# A minibinder against a chorismate-binding protein from Candidatus Bathyarchaeota archaeon

Target sequence: MVSCPNCKVKVNPLKEWTYGPKGRKGPTFQVYAFECPNCGLKFRNYLQAGQVKFTLALKEGRFRKVR

Starting binder sequence: MEEEDEEEDEKMFKKIFKMIDKVFSYLFKEAEKLAKSDKKNSERIRQMIEFAQHMKEEFKQKFQQNDEEEVLMLVEAIFDEIIGELKDLLKKLN

Co-folded model of the target and the binder:
């Protein structure tokens, strides 16, 4: 559950997945995808080691950094 | 219906990883060697850090030409994690 970057309502993730190497140590990301029920903004949080590193939001057909 | 976008994101991450995989494989293997046997090779770790910083900038320039902000953010975060781990290892040796 996180705050929507646009309207600040609390939002639960729709989907989650992990990027990273298989079978060896290396960089990994946990990704959470959201759609705000209040304003409709589609955004994603990218986490490393449990911390959000950046957030992208869908604007005009492209994901762009919002923090 | 939005599942096609998620498959493209997985393909994008794998593509980025393949493009820089040789760099990561090299650094990972060198880090394993240092973790197992060499406990006083700070200069080698510094060389690995400098190499990783150099490759980070080369890949950032490559992806800036493609105007792909998500790719740039992923590349930066990936390299920063590896560089951070190398700096932590250097700190333990000193």
């Amino acid at each position: 559950m996180v705050s929507c970057p646009n309207c600040k309502v609390k939002v639960n993730p729709l989907k989650e997945w992990t990027y990273g190497p298989k079978g060896r140590k290396g960089p990994t990301f946990q990704v959470y995808a959201f759609e705000c029920p209040n304003c409709g903004l589609k955004f994603r949080n990218y986490l490393q080691a449990g911390q959000v590193k950046f957030t992208l939001a869908l604007k005009e057909g492209r994901f762009r950094k919002v923090r | 219906m939005e599942e096609e976008d998620e498959e493209e994101d997985e393909k994008m991450f794998k593509k980025i990883f393949k493009m820089i995989d040789k760099v990561f494989s090299y650094l990972f293997k060198e880090a394993e060697k240092l973790a197992k046997s060499d406990k006083k090779n700070s200069e080698r770790i510094r060389q690995m850090i400098e190499f990783a910083q150099h490759m980070k900038e080369e890949f950032k320039q490559k992806f800036q030409q493609n105007d792909e902000e998500e790719v740039l953010m992923l590349v930066e975060a990936i390299f920063d994690e590896i560089i951070g781990e190398l700096k932590d290892l250097l700190k333990k040796l000193n």

The site on this chorismate-binding protein centres on strands bearing Tyr19, Phe29, Tyr46 and Phe54. It also includes the target loop from Gly20 to Pro27 and several basic residues, among them Arg44, Arg62, Arg64 and Lys65. The 94-residue binder lays helix 1 along Tyr19 and the loop, and helix 3 across the other aromatic rings.

All structures and binding effects described here come from computation rather than measurement. Each candidate is made from, and compared with, the best design so far, called the template.

## Helix 1 and the approach to helix 3

The first candidate mutates Phe17 to Tyr and Phe24 to Tyr, and its predicted affinity is much higher. Binder residue 17, which only grazed target Pro21 and Pro27, now packs against both, while residue 24 adds target Gly26 to its contact with Pro27. Tyrosine keeps the ring and adds a polar tip, which plausibly suits an exposed loop, though neither mutation can be credited alone. This becomes the template.

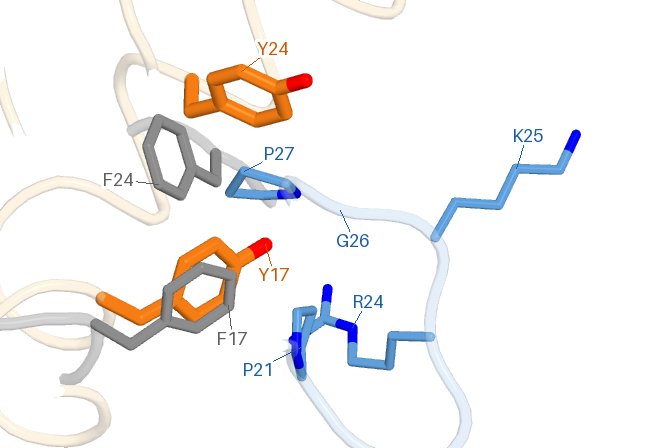
Phe17 to Tyr and Phe24 to Tyr near target Pro21, Gly26 and Pro27, with old side chains gray, new ones orange and target residues blue. Throughout, dashed lines are the polar contacts of just the one model drawn; the text follows the consensus of the predictions, so the two can differ.

Combining Asp9 to Arg, Phe13 to Val, Lys33 to Arg and Met73 to Gln leaves predicted affinity about level. The pose shifts: residue 9 loses its salt bridge to target Arg44, and Val13 keeps target Tyr19 but not Gly20 or Phe29. A new bridge from binder Glu6 to Arg44 may compensate. The template stays.

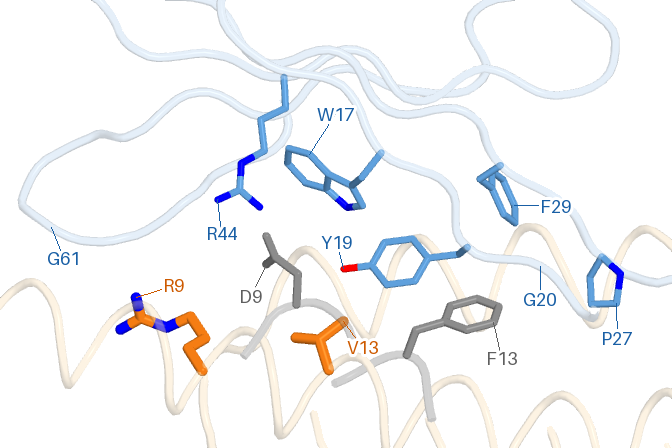
Phe13 to Val and Asp9 to Arg near target Tyr19, Phe29 and Arg44.

With Met1 to Val, Asp5 to Glu, Asn66 to Phe and Asp67 to Asn, predicted affinity is much lower. Asp67 held target Arg62 through a salt bridge and a backbone hydrogen bond, and neutral Asn67 keeps neither as the binder shifts. The lost charge is a plausible cause, though not isolated.

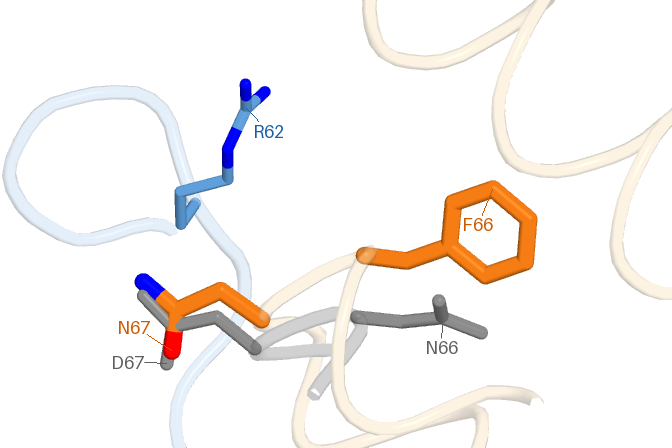
Asp67 to Asn and Asn66 to Phe beside target Arg62.

Asp21 to Glu, made alone, gives higher predicted affinity and is carried forward. The salt bridge to target Arg24 fades to a glancing contact, so the contacts do not explain the gain. Glutamate's greater preference for helices may contribute.

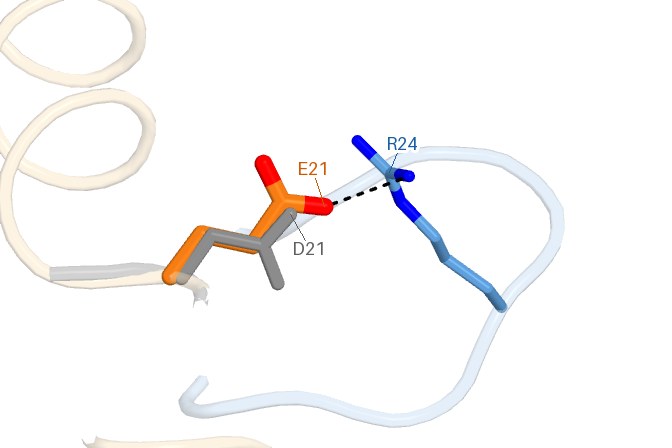
Asp21 to Glu beside target Arg24.

## The target loop and its surroundings

The next candidate carries Glu2 to Asp, Asp5 to Tyr, Met12 to Asn and Ile78 to Val; predicted affinity is far lower. In the template, Met12 rests on target Tyr19, and Ile78 on target Pro27 and Phe29. A polar or shorter replacement could weaken this packing, but the candidate cannot be placed reliably on the target.

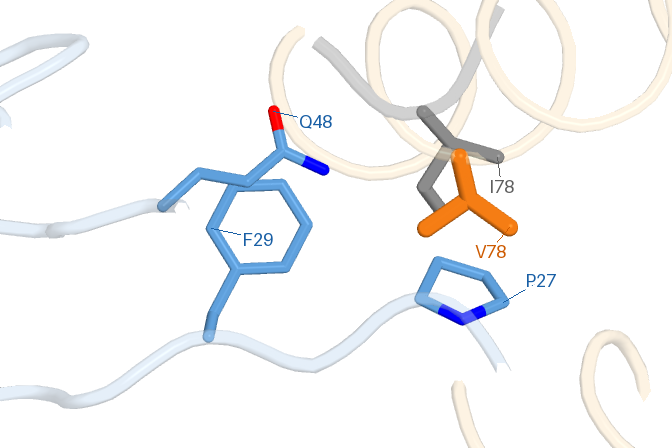
Ile78 to Val near target Pro27, Phe29 and Gln48.

Pairing Glu10 to Leu with Tyr24 to Met lowers predicted affinity sharply and leaves the binding mode uncertain. Glu10 only brushed the target, whereas Tyr24 lay against target Gly26 and Pro27. Flexible methionine may be a poor substitute for a flat ring there, although Leu10 may also contribute.

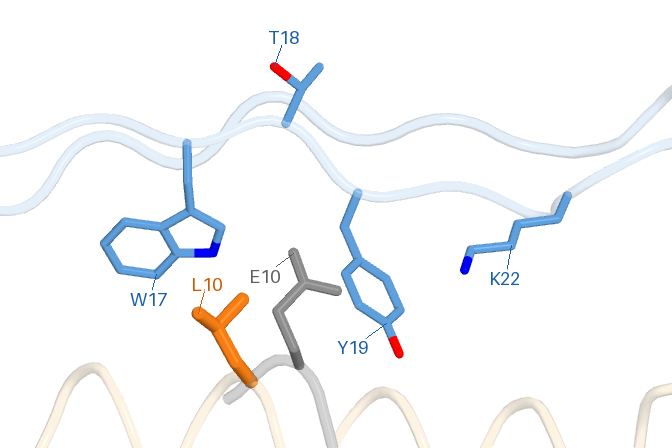
Glu10 to Leu near target Trp17, Thr18 and Tyr19.

Mutating Glu21 to Thr makes predicted affinity much lower, with no dependable pose. The faint contact of Glu21 with target Arg24 hardly explains so large an effect. Threonine lacks the charge shared by aspartate and glutamate, and its branching suits helices poorly; either might matter.

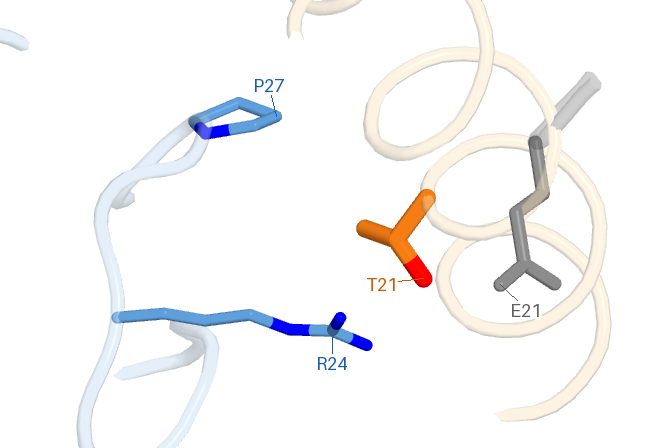
Glu21 to Thr near target Arg24 and Pro27.

## The charged edges

Glu10 to Leu, Phe28 to Leu, Glu68 to Asn and Met73 to Leu together yield far lower predicted affinity. Leu10 gains packing against target Trp17 and Tyr19, and Leu73 keeps methionine's partners. However, residue 28 releases target Lys25, and binder Asp9 and Met12 leave Tyr19, losses that may outweigh the gain.

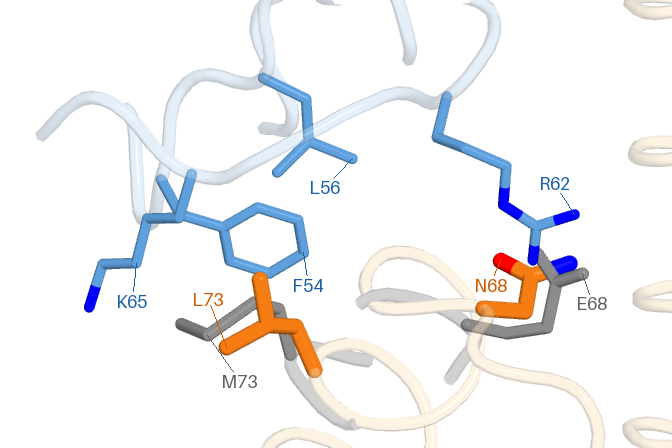
Met73 to Leu and Glu68 to Asn near target Phe54, Arg62 and Lys65.

For Glu10 to Asp with Glu69 to Gly, predicted affinity is much lower, and no convincing complex emerges. Glu69 lay along target Arg64 and Lys65 and hydrogen-bonded to the latter's backbone. Glycine removes that side chain and may also loosen the start of helix 3.

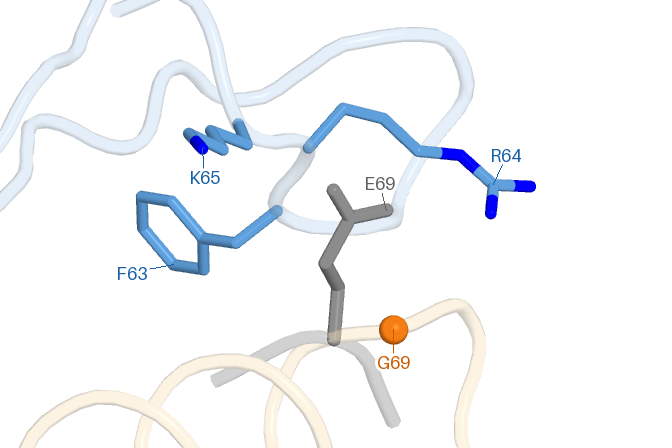
Glu69 to Gly near target Arg64 and Lys65, with the candidate laid onto the template's pose.

A candidate with Glu6 to Gly, Asp9 to Gly, Glu10 to Ile and Glu68 to Trp has far lower predicted affinity. Gly9 gives up target Trp17, Tyr19 and Arg44, and in the shifted pose binder Phe13 loses target Gly20 and Phe29. The glycines may destabilize helix 1.

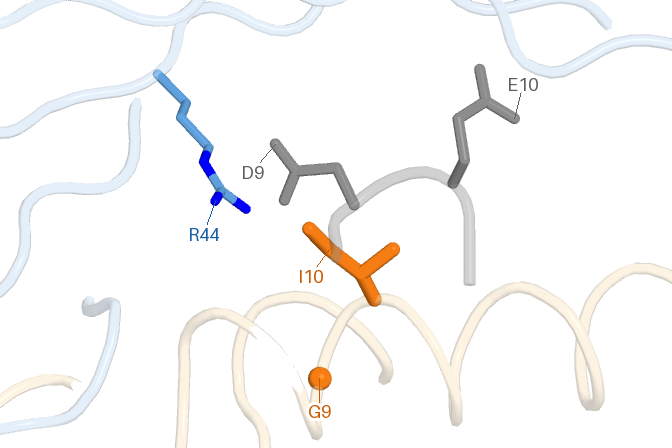
Asp9 to Gly and Glu10 to Ile near target Arg44, with the template laid onto the new pose.

## The aromatic face of the strands

Leu74 to Phe alone makes predicted affinity much lower. Leucine nestled among target Tyr19, Phe29, Tyr46 and Phe54, whereas the candidate finds no reliable placement. The space probably cannot accommodate a larger, rigid ring.

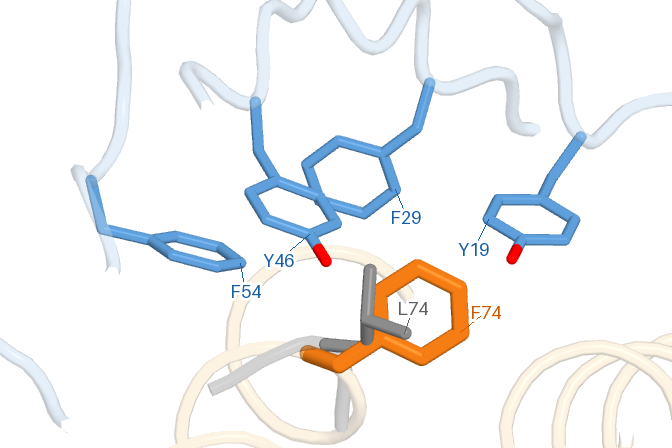
Leu74 to Phe among target Tyr19, Phe29, Tyr46 and Phe54.

When Asp9 to Leu accompanies Glu10 to Ile, predicted affinity falls steeply. Ile10 takes over packing against target Trp17 and Tyr19, while Leu9 merely skims target Arg44. Binder Met12 and Phe13 lose contacts, suggesting that the new hydrophobic residues draw helix 1 into a poorer position.

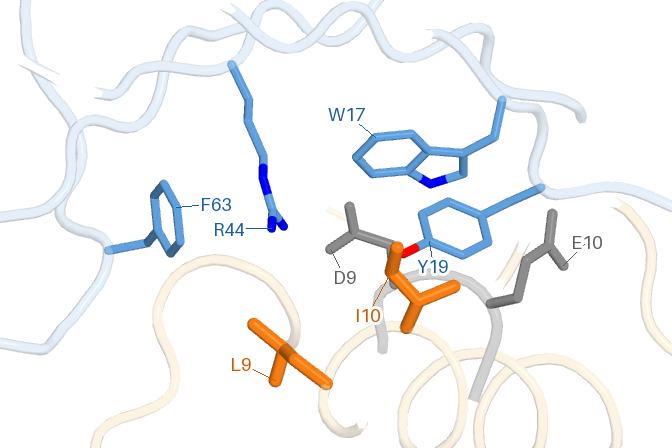
Asp9 to Leu and Glu10 to Ile near target Trp17, Tyr19 and Arg44, with the template laid onto the new pose.

Ala77 to Val gives much lower predicted affinity. Valine reaches target Phe54 as well as Phe29, but the binder moves, separating its Asp9 from target Tyr19 and Arg44 and its Met12 from Tyr19. Extra bulk here seems to cost packing elsewhere.

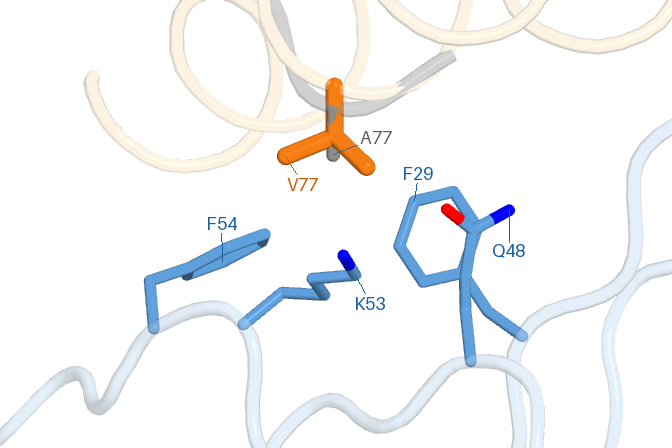
Ala77 to Val beside target Phe29 and Phe54.

Asp9 to Tyr, Tyr24 to Arg, Leu74 to Asn and Ala77 to Val jointly leave predicted affinity far lower and the pose unresolved. Val77 was already unfavorable alone, and Asn74 would put a polar amide among the target rings that leucine contacted, probably adding to the cost.

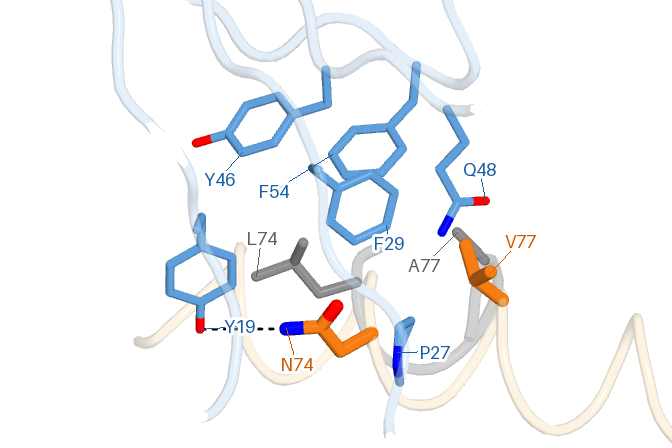
Leu74 to Asn and Ala77 to Val near target Phe29, Tyr46 and Phe54.

With Phe13 to Ile, Tyr24 to Met, Asp67 to Glu and Met73 to Tyr, predicted affinity drops greatly. The mutations remove rings that met target Tyr19, Phe29 and Pro27, lengthen the acid paired with target Arg62 and Arg64, and add bulk beside target Phe54. Without a trustworthy pose or separate mutations, the cause remains open.

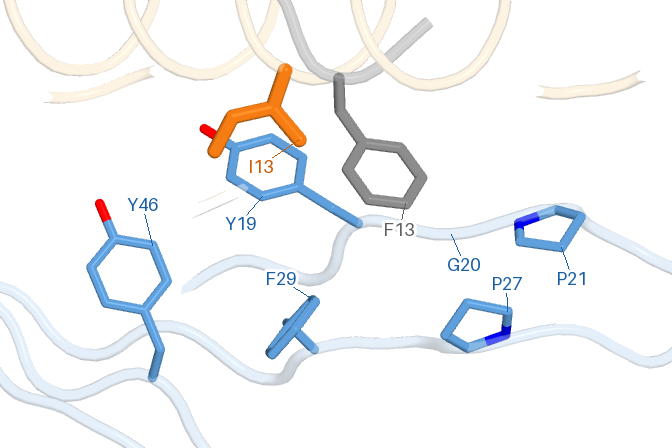
Phe13 to Ile near target Tyr19, Gly20 and Phe29.

## Polar contacts around the aromatic face

The pair Glu6 to Asn and Glu70 to Ile has much lower predicted affinity. Ile70 still packs against target Tyr46 and Leu56, but cannot reproduce glutamate's hydrogen bonds to target Tyr19 and Tyr46 or its salt bridge to Arg44. Losing this network is the likeliest explanation.

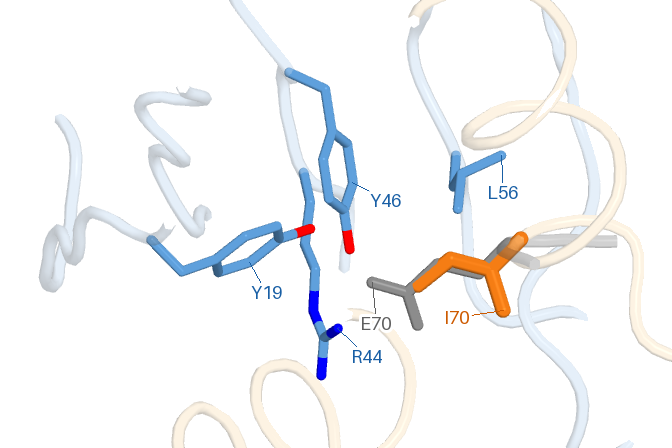
Glu70 to Ile among target Tyr19, Arg44, Tyr46 and Leu56.

After Asp67 to Tyr and Glu68 to Phe, predicted affinity is far lower, with no clear binding mode. Asp67 bridged target Arg62 and Arg64, while Glu68 had no lasting partner. Replacing both acids with rings probably spoils the charge match with this basic patch.

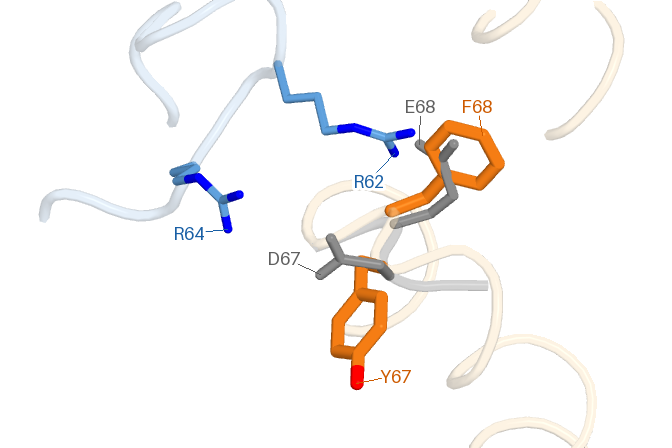
Asp67 to Tyr and Glu68 to Phe beside target Arg62 and Arg64.

Combining Asp9 to Arg, Lys29 to Asn, Glu81 to His and Lys92 to Ala gives higher predicted affinity, and all four are kept. His81 trades a hydrogen bond to target Gln48 for packing against Pro27 and Gln48. Arg9 retains packing on target Trp17 and Tyr19, despite losing the Arg44 bridge and approaching the like-charged target Lys15. Binder residues 29 and 92 make no persistent target contact. The histidine's packing may help, but no mutation is isolated.

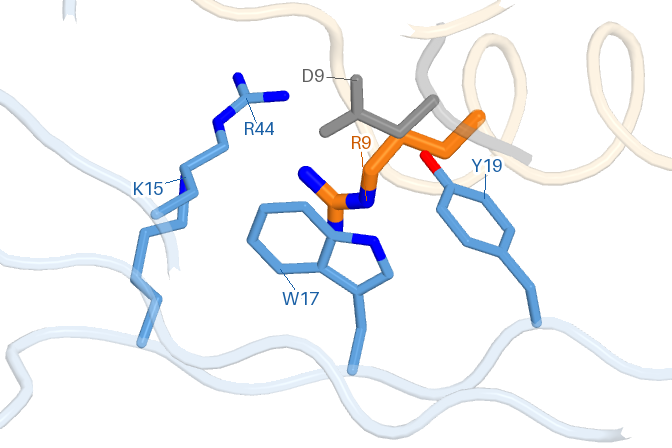
Asp9 to Arg near target Lys15, Trp17, Tyr19 and Arg44.

## The whole interface

That candidate is the best overall, with a confidently modelled interface and much higher predicted affinity than the starting binder. It carries Arg9, Tyr17, Glu21, Tyr24, Asn29, His81 and Ala92.

Final binder sequence: MEEEDEEEREKMFKKIYKMIEKVYSYLFNEAEKLAKSDKKNSERIRQMIEFAQHMKEEFKQKFQQNDEEEVLMLVEAIFDHIIGELKDLLKALN

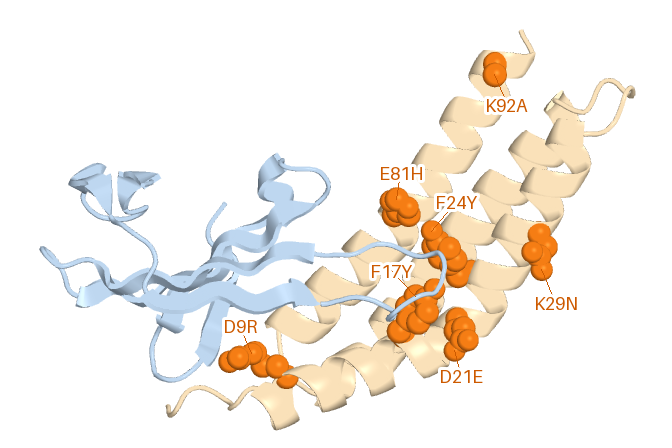
The final complex, with the target pale blue, the binder pale orange and side chains that differ from the start as orange spheres.

The predictions favor a closely fitted hydrophobic centre on the target's aromatic strands: leucine at binder position 74 and alanine at 77, flanked by Phe13, Met73 and Ile78. Along the target loop, they favor the binder's pair of tyrosines at 17 and 24, glutamate at 21 and possibly histidine at 81. Binder Asp67, Glu69 and Glu70 supply acids for the target's basic residues and tyrosine hydroxyls, although the evidence for them comes from combined mutations. Position 9 need not be acidic.

The predictions argue against extra bulk at binder positions 74 and 77 and against threonine at 21. More tentatively, they disfavor glycine in the contacting helices, hydrophobic replacements at 10, loss of the ring at 24 and removal of the acids at 67, 69 and 70.